# Designing a minibinder for a Fis family transcriptional regulator

A lone phenylalanine marks the binding site on this target, a bacterial Fis family transcriptional regulator. It sits on a lysine-rich helix beside a strand near the end of the chain.

Target sequence: MPTSKTLKTRNKHRGSSLEDFLKQEGLLEDAQAVAFKRALALKVNDLMKKKRMNKSAMAARMRTSRAAVHRLLDPNNTSVTLATLNRAARSLGCKVKIELVPA

The starting binder has 89 residues, with two strands and two helices. Its second strand pairs with the target's strand.

Starting sequence: SEEEESEGEVNPQQLVMLAGGRVAVIHIYMKLRKLSRGELEELLSAQRSFLRGLENLPPSVSEEERQRLRAKGERTVRKIQRRLRELAQ

A model of the two together, with the target as the first chain:
Amino acid sequence: MPTSKTLKTRNKHRGSSLEDFLKQEGLLEDAQAVAFKRALALKVNDLMKKKRMNKSAMAARMRTSRAAVHRLLDPNNTSVTLATLNRAARSLGCKVKIELVPA
Amino acid sequence: SEEEESEGEVNPQQLVMLAGGRVAVIHIYMKLRKLSRGELEELLSAQRSFLRGLENLPPSVSEEERQRLRAKGERTVRKIQRRLRELAQ
Repeated sequence: MPTSKTLKTRNKHRGSSLEDFLKQEGLLEDAQAVAFKRALALKVNDLMKKKRMNKSAMAARMRTSRAAVHRLLDPNNTSVTLATLNRAARSLGCKVKIELVPA
Repeated sequence: SEEEESEGEVNPQQLVMLAGGRVAVIHIYMKLRKLSRGELEELLSAQRSFLRGLENLPPSVSEEERQRLRAKGERTVRKIQRRLRELAQ
């Protein structure tokens, strides 16, 4: 029986650790996540246009590659992670919160 | 302990099922007036899926927590629907 060590014990970056755990359990890519990913990707693209920000500037702000920004801006890209979209959202002022529901 | 949710913001939610019967919720706070009609319709559909998912939460989630999540999710649906009606004018 696998002992579930707390996410706090494994990792100090709660959002990142939670997403990694959820991916291992096959949960991050379910159909419910697709609509949030698409809406967030469209919002990031809209915000970049409003701020006249090109992909290179966005990549610098996010501390990632221009190619990664190009991929996250494609609202049909199902391989982008919530972690990447969260970093994009935070860099543009959208607030993301993850809540672990009490047992 | 009212969470920060201004009148001009909407908080779409997504359920995430964890090992051991635990559940997480992802909250995204977005400015309502910045969302197009198409974006609002997609969020409404996703938020309705969130509410439907609350009917199938594992036994580890108490009825009190389920009701809390339902009430908040229903408020989110109403905010999106109101905005869609405004855009239809």

All structures and binding changes described here are computed predictions, not observations. Each trial makes replacements in the reference, the best binder so far, and is compared with it.

## Trial 1: R22Q and Q47F

Binder Arg22, on the second strand, rests against target Leu100 and Ala103 and hydrogen-bonds to the Val101 backbone. Binder Gln47, on the first helix, has no lasting target contact. What do R22Q and Q47F do to affinity?

Result: They lower predicted affinity sharply, and no reliable bound arrangement emerges. Losing arginine's reach may loosen this end of the pairing, though either replacement could be responsible.

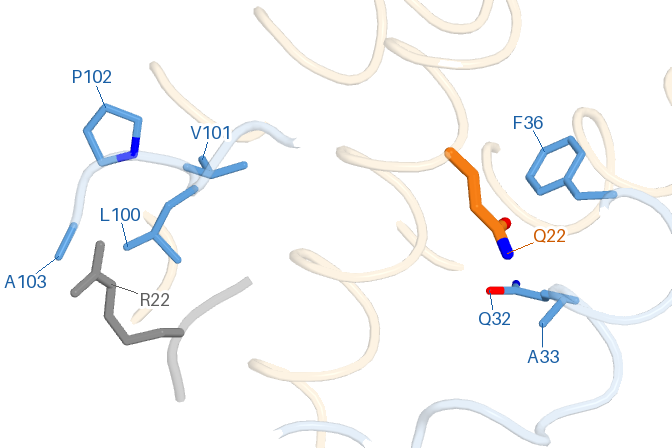
R22Q near target Leu100, Val101 and Ala103, with the old side chain gray, the new one orange and target residues blue. Dashes in these pictures mark polar contacts in a single prediction; the text goes by what most predictions agree on, which may be fewer bonds.

## Trial 2: Q14P, H27Y and E42R

The binder's first-strand Gln14 touches target Phe36. Its second-strand His27 pairs with target Lys97 and hydrogen-bonds to Glu99, while its first-helix Glu42 has no regular partner. Do Q14P, H27Y and E42R do anything to binding at all?

Result: Yes, they greatly weaken predicted binding, leaving the binder's placement uncertain. Proline lacks a backbone amide hydrogen and may disrupt the strand, but its effect is not isolated.

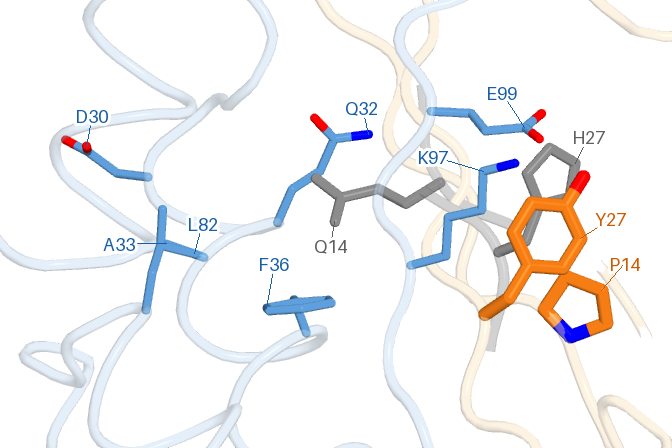
H27Y and Q14P with target Phe36, Lys97 and Glu99.

## Trial 3: V23I, A24L and V25R

On the binder's second strand, Val23 and Val25 form backbone hydrogen bonds with target Val101 and Glu99, respectively. Between them, Ala24 grazes target Leu100 and its neighbours. What happens to binding with V23I, A24L and V25R?

Result: Binding is predicted to deteriorate severely, with no convincing complex. Three consecutive larger side chains may keep the paired backbones apart.

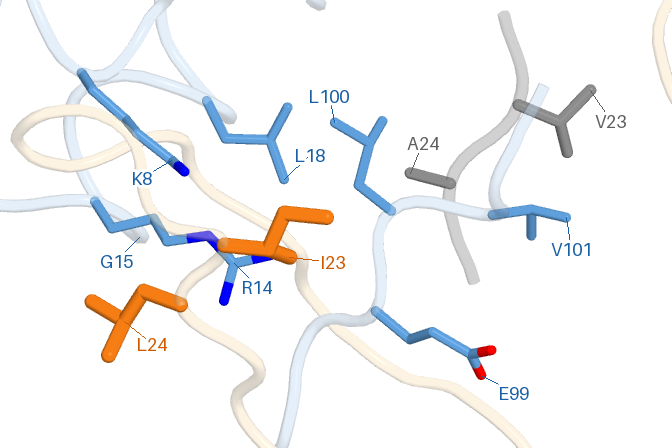
V23I and A24L with target Glu99, Leu100 and Val101.

## Trial 4: K31P and A46Q

Neither Lys31, in the loop after the binder's second strand, nor Ala46, on its first helix, consistently touches the target. What do K31P and A46Q do to affinity?

Result: They raise predicted affinity, and both enter the reference. The binder shifts: its Gln46 hydrogen-bonds to target Lys43, and its Pro31 brushes target Gly93. Binder Leu18 and Met30 now meet target Phe36 and Cys94, respectively. Glutamine plausibly supplies polar reach that alanine lacks, while proline may stiffen the loop.

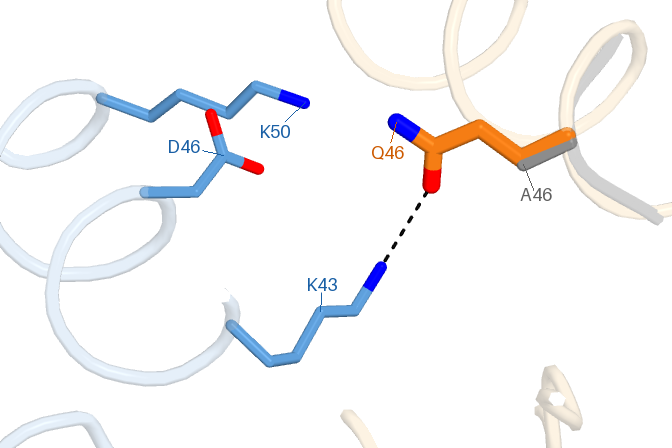
A46Q with target Lys43, Asp46 and Lys50.

## Trial 5: M17R, A24G and L69E

The binder's first-strand Met17 skims target Gln32, its Ala24 sits against target Phe36 and Leu100, and its second-helix Leu69 meets target Val101. Do M17R, A24G and L69E affect binding at all?

Result: Yes, modelled binding is far weaker, and no dependable pose is found. All three remove nonpolar character at or near the interface, and glycine may also loosen the strand.

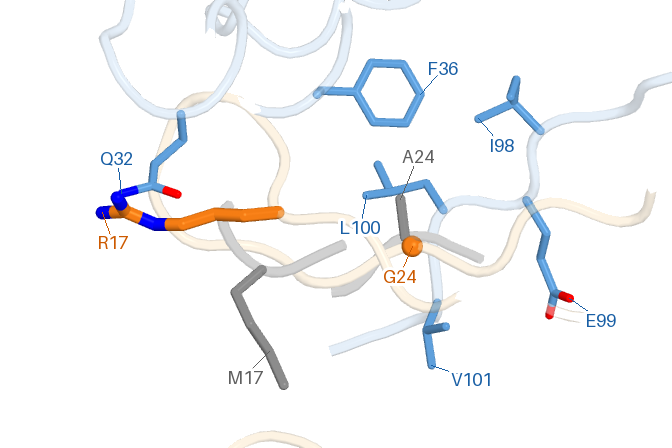
M17R and A24G with target Gln32, Phe36 and Leu100.

## Trial 6: Y29I and E42S

Binder Tyr29, on the second strand, pairs with the backbone of target Lys95 and lies against Lys95 and Lys97. Binder Glu42 now forms a salt bridge with target Lys50. What happens to binding with Y29I and E42S?

Result: Binding is expected to stay level, so the reference stands. Binder Ile29 keeps tyrosine's contacts, and Ser42 hydrogen-bonds to target Lys50. Binder Gln46 gains a hydrogen bond to target Asp46, while binder Arg22 leaves target Leu100. Both new side chains appear to be adequate substitutes.

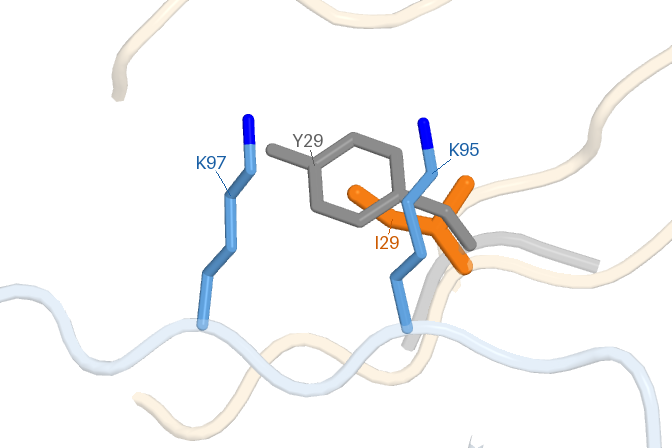
Y29I with target Lys95 and Lys97.

## Trial 7: E2W

Binder Glu2 lies in the opening loop, without a persistent target partner. What does E2W do to affinity?

Result: Nothing meaningful; predicted affinity holds steady and the replacement is not kept. Tryptophan finds no partner either, so its large ring presumably has no target surface to cover.

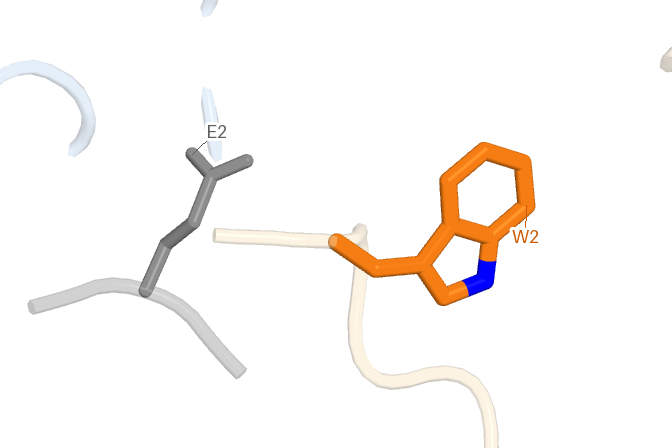
E2W, with no target residue near enough to draw.

## Trial 8: M17F, Y29I and P31K

Binder Met17 and Pro31 lightly touch target Gln32 and Gly93, respectively, and binder Tyr29 lies along target Lys95 and Lys97. Do M17F, Y29I and P31K change binding at all?

Result: Not really; they are neutral in the prediction and are not adopted. Binder Phe17 has no stable contact, while Ile29 and Lys31 keep their predecessors' partners. Binder Glu42 gains packing against target Lys50, and binder Leu18 loses it with target Gln32. Restoring lysine without evident cost hints that Gln46 matters more than Pro31 in trial 4.

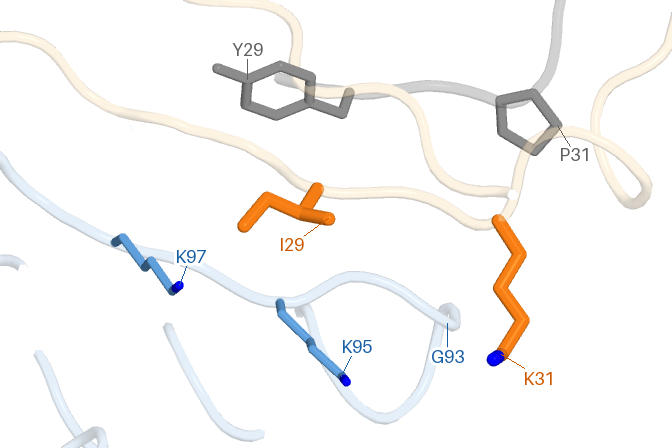
Y29I and P31K with target Gly93, Lys95 and Lys97.

## Trial 9: E3D and V25K

Binder Glu3, in the opening loop, grazes target Lys95 and Lys97. Binder Val25 pairs with the backbone of target Glu99. What happens when the binder carries E3D and V25K?

Result: Predicted binding deteriorates greatly, and the binder has no well-defined position. Valine's branched side chain favors strand geometry, so it may support the pairing better than lysine does. The shorter aspartate could also contribute.

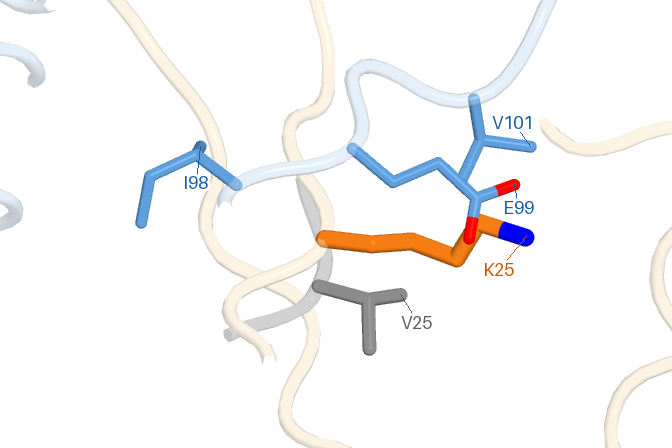
V25K with target Ile98, Glu99 and Val101.

## Trial 10: V25N, Q46Y and S60V

Binder Val25 pairs with target Glu99, and binder Gln46 hydrogen-bonds to target Lys43. Ser60, in a binder loop, brushes target Pro102 and Ala103. What do V25N, Q46Y and S60V do to affinity?

Result: They lower computed affinity steeply, leaving no trustworthy complex. Asparagine is a poor strand former, and tyrosine may not reproduce glutamine's hydrogen bond, so two regions could suffer together.

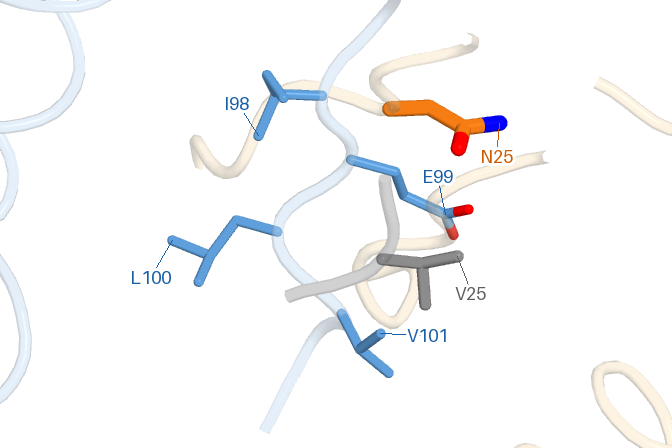
V25N with target Ile98, Glu99, Leu100 and Val101.

## Trial 11: I28V, E39D and L43E

The binder's second-strand Ile28 rests on target Lys43. On the binder's first helix, Leu43 has no regular contact and Glu39 just reaches target Lys50. Do I28V, E39D and L43E do anything to binding?

Result: Yes, they strengthen predicted binding, and all three join the reference. Binder Glu43 forms salt bridges with target Lys43 and Lys50, despite lying near the target's like-charged Asp46. Binder Val28 touches target Lys43 and Leu47, and binder Asp39 leans on target Lys50. Elsewhere, binder Ile26 meets target Ala39, while binder Glu9 loses a salt bridge to target Lys95. An acid between two lysines is an attractive explanation, although the three replacements are not tested separately.

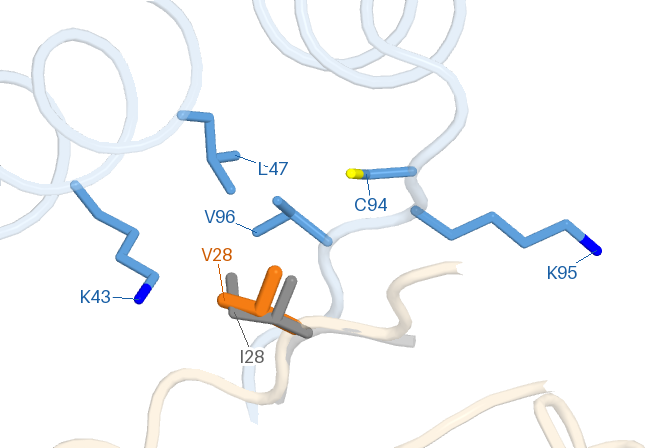
I28V with target Lys43, Leu47 and Val96.

## Trial 12: Q14I

Gln14, on the binder's first strand, now only skims target Ala39 and Lys43. What happens to binding with Q14I?

Result: Binding is predicted to improve, and Q14I is carried forward. Binder Ile14 settles against target Lys43, although binder Glu3 loses a salt bridge to target Lys97 and binder Val28 parts from target Leu47. This gain belongs to one replacement. Isoleucine probably suits both the strand and the hydrocarbon stem of the lysine.

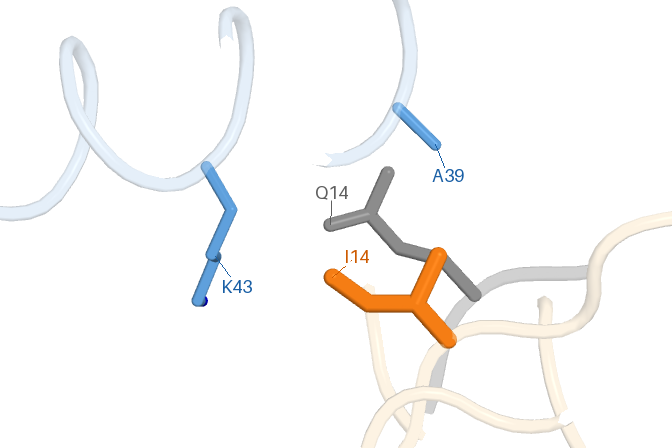
Q14I with target Ala39 and Lys43.

## Trial 13: I26Q and E43R

The binder's second-strand Ile26 nestles against target Phe36 and Leu40, and its Glu43 bridges target Lys43 and Lys50. What do I26Q and E43R do to affinity?

Result: They lower predicted affinity drastically, with no credible docking. Glutamine brings a polar group to a hydrophobic patch, and arginine brings positive charge to two lysines. Either mismatch could explain the loss.

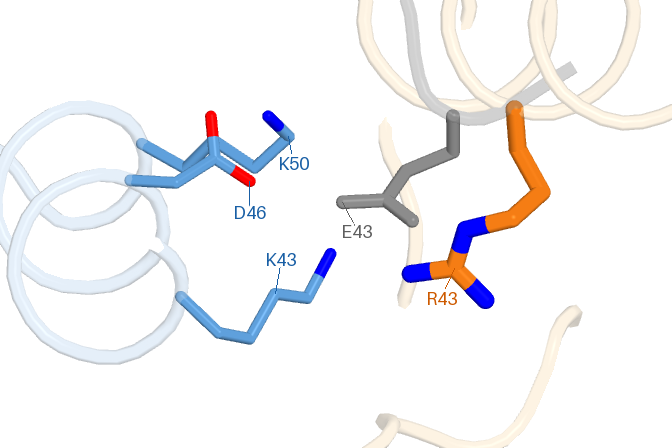
E43R with target Lys43, Asp46 and Lys50.

## Trial 14: V25Y, Y29Q and M30I

Binder Val25 and Tyr29 pair with target Glu99 and Lys95, the tyrosine also touching target Lys97. The binder's loop residue Met30 meets target Leu47. Do V25Y, Y29Q and M30I alter binding at all?

Result: Yes, they weaken modelled binding greatly, although the backbone pairing survives. Binder Tyr25 adds packing with target Glu99 and Val101, and binder Ile30 adds target Cys94. Binder Gln29, Val61 and Glu65 lose touch with target Lys97, Val101 and Pro102, respectively. The bulky Tyr25 may displace the binder's second helix and preceding loop, but the contacts do not settle the cause.

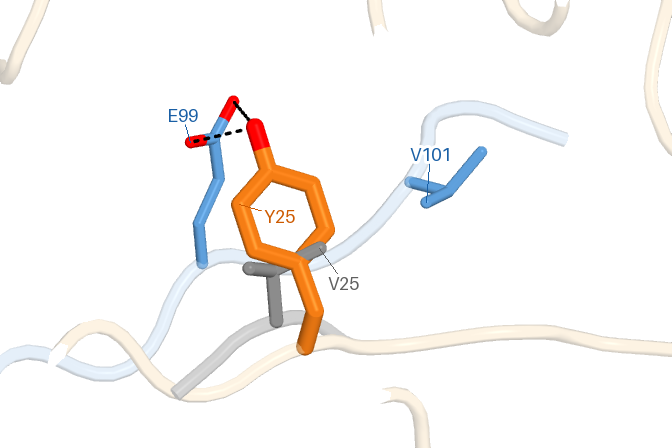
V25Y with target Glu99 and Val101.

## Trial 15: A19N, I26W and Q46R

The binder's first-strand Ala19 touches target Gln32 and hydrogen-bonds to it through the backbone. Binder Ile26 covers target Phe36 and Leu40, and binder Gln46 hydrogen-bonds to target Lys43. What happens to binding with A19N, I26W and Q46R?

Result: Binding is expected to deteriorate badly. Binder Asn19 keeps only the hydrogen bond. Binder Trp26 reaches target Ala39, Leu40, Lys43 and Val96 but leaves Phe36. Binder Arg46 forms a salt bridge with target Asp46 while approaching Lys43 and Lys50. Repulsion and an oversized ring may outweigh the added contacts.

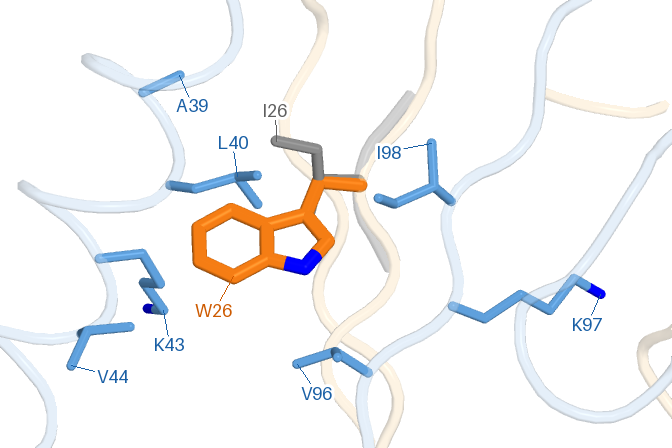
I26W with target Ala39, Leu40, Lys43 and Val96.

## Trial 16: Y29T and E64A

Binder Tyr29 lies against target Lys95 and Lys97, while Glu64, on the binder's second helix, has no consistent partner. What do Y29T and E64A do to affinity?

Result: Nothing meaningful; computed affinity holds steady and the reference is unchanged. Binder Thr29 retains only the backbone bond to target Lys95. Binder Ala19 and Ala24 lose their respective contacts with target Gln32 and Phe36, apparently at little cost.

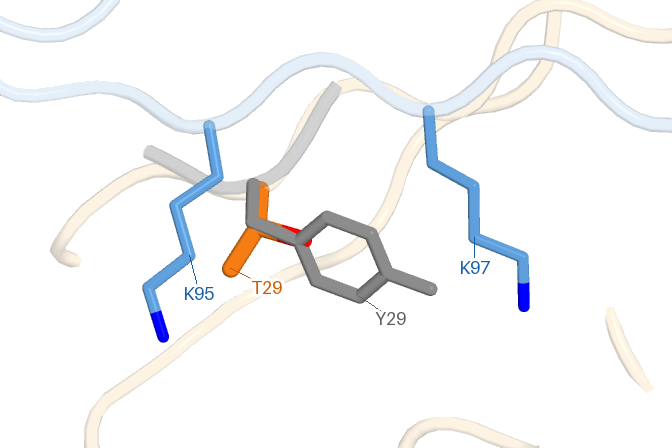
Y29T with target Lys95 and Lys97.

## Trial 17: R70A

Arg70, on the binder's second helix, makes no sustained contact with the target. Does R70A do anything to binding at all?

Result: Not really; it is predicted to be neutral and is not retained. Alanine also stays clear of the target, which probably explains the indifference. Elsewhere, binder Leu18 gains packing with target Phe36, and binder Ala19 loses it with target Gln32.

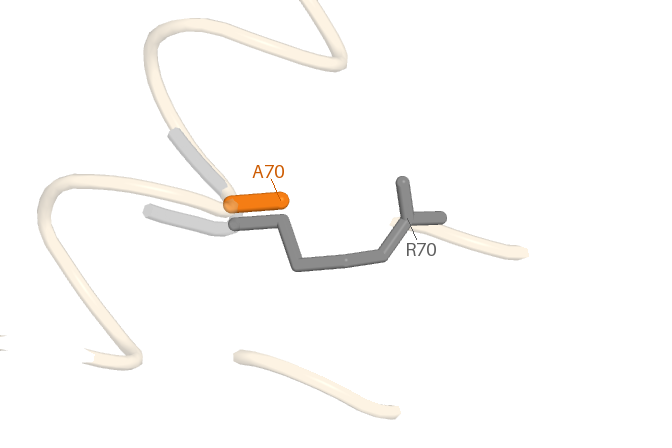
R70A, with no target residue within drawing distance.

## Trial 18: Y29T

Binder Tyr29 both pairs with the backbone of target Lys95 and rests on Lys95 and Lys97. What happens when the binder carries Y29T alone?

Result: Predicted binding stays level, and the reference keeps tyrosine. Threonine preserves the backbone bond and gives up the packing. Together with the isoleucine variants, this suggests that the backbone matters more here than the ring.

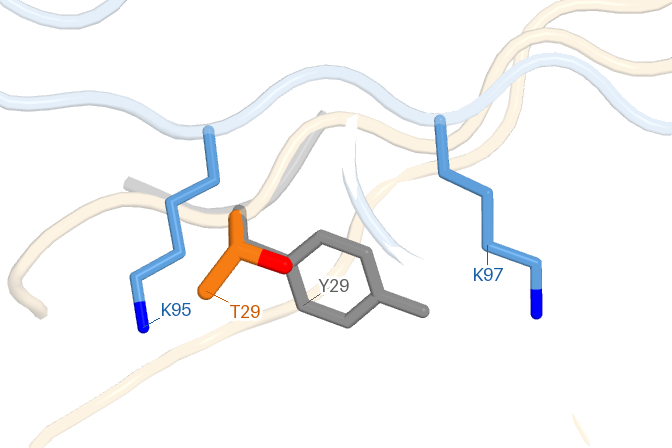
Y29T beside target Lys95 and Lys97.

## Trial 19: A24H and D39Q

Binder Ala24 sits against target Phe36, and binder Asp39 against target Lys50. What do A24H and D39Q do to affinity?

Result: They lower predicted affinity by a wide margin. Binder His24 touches target Phe36, Ile98, Glu99 and Leu100, and binder Gln39 adds a hydrogen bond to the backbone of target Lys50. Binder Ala19 loses target Gln32, while binder Leu69 takes over from Glu65 at target Val101. Histidine may crowd a space suited to alanine, and losing an acid near lysine could also hurt.

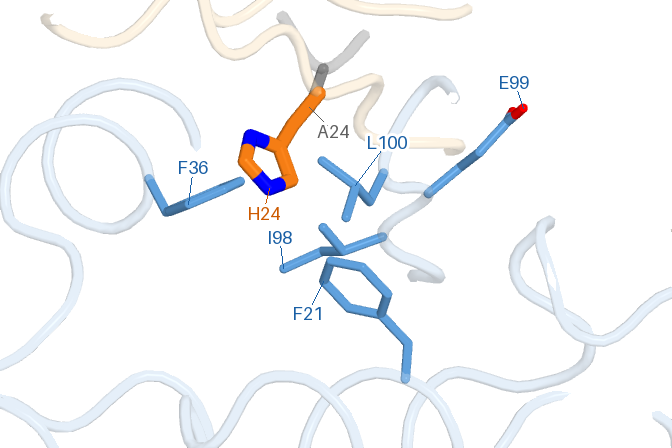
A24H with target Phe36, Ile98, Glu99 and Leu100.

## The resulting binder: Q14I, I28V, K31P, E39D, L43E and A46Q

The best design is the reference from trial 12, which is predicted to bind far better than the start and has a confidently modelled interface.

Final sequence: SEEEESEGEVNPQILVMLAGGRVAVIHVYMPLRKLSRGDLEEELSQQRSFLRGLENLPPSVSEEERQRLRAKGERTVRKIQRRLRELAQ

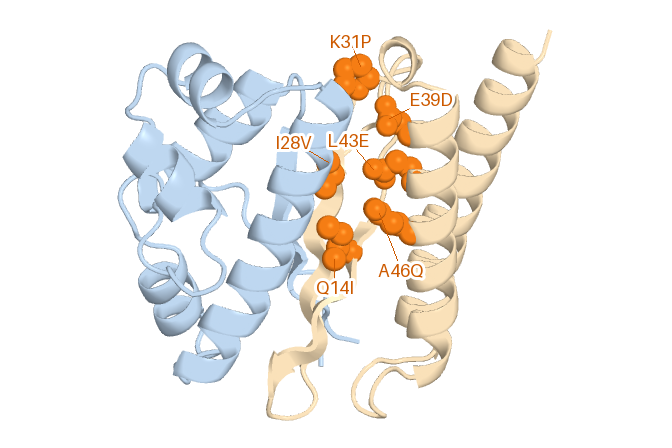
The final complex, with the target pale blue, the binder pale orange and side chains that differ from the start as orange spheres.

## What this target wants

The predictions favor a binder strand whose positions 23, 25, 27 and 29 pair with the backbones of target Val101, Glu99, Lys97 and Lys95. Along it, they favor a small alanine at 24 against target Phe36, a compact valine at 25, and a hydrophobic isoleucine at 26 against target Phe36 and Leu40. Every variant altering these three fares far worse, though always alongside other replacements. Binder position 29 accepts tyrosine, isoleucine or threonine.

At the target's helix, the favored design surrounds Lys43 with nonpolar binder side chains at 14 and 28 and a neutral hydrogen-bond partner at 46. An acid at binder position 43 reaches both target Lys43 and Lys50, with further acids at 39 and 42 beside that second lysine.

The predictions argue against proline or glycine within the binder's strands, extra bulk or polarity at positions 24 to 26, and positive charge facing the target's helical lysines. More contacts alone do not ensure better predicted binding, and the single replacements away from the interface, at binder positions 2 and 70, change little.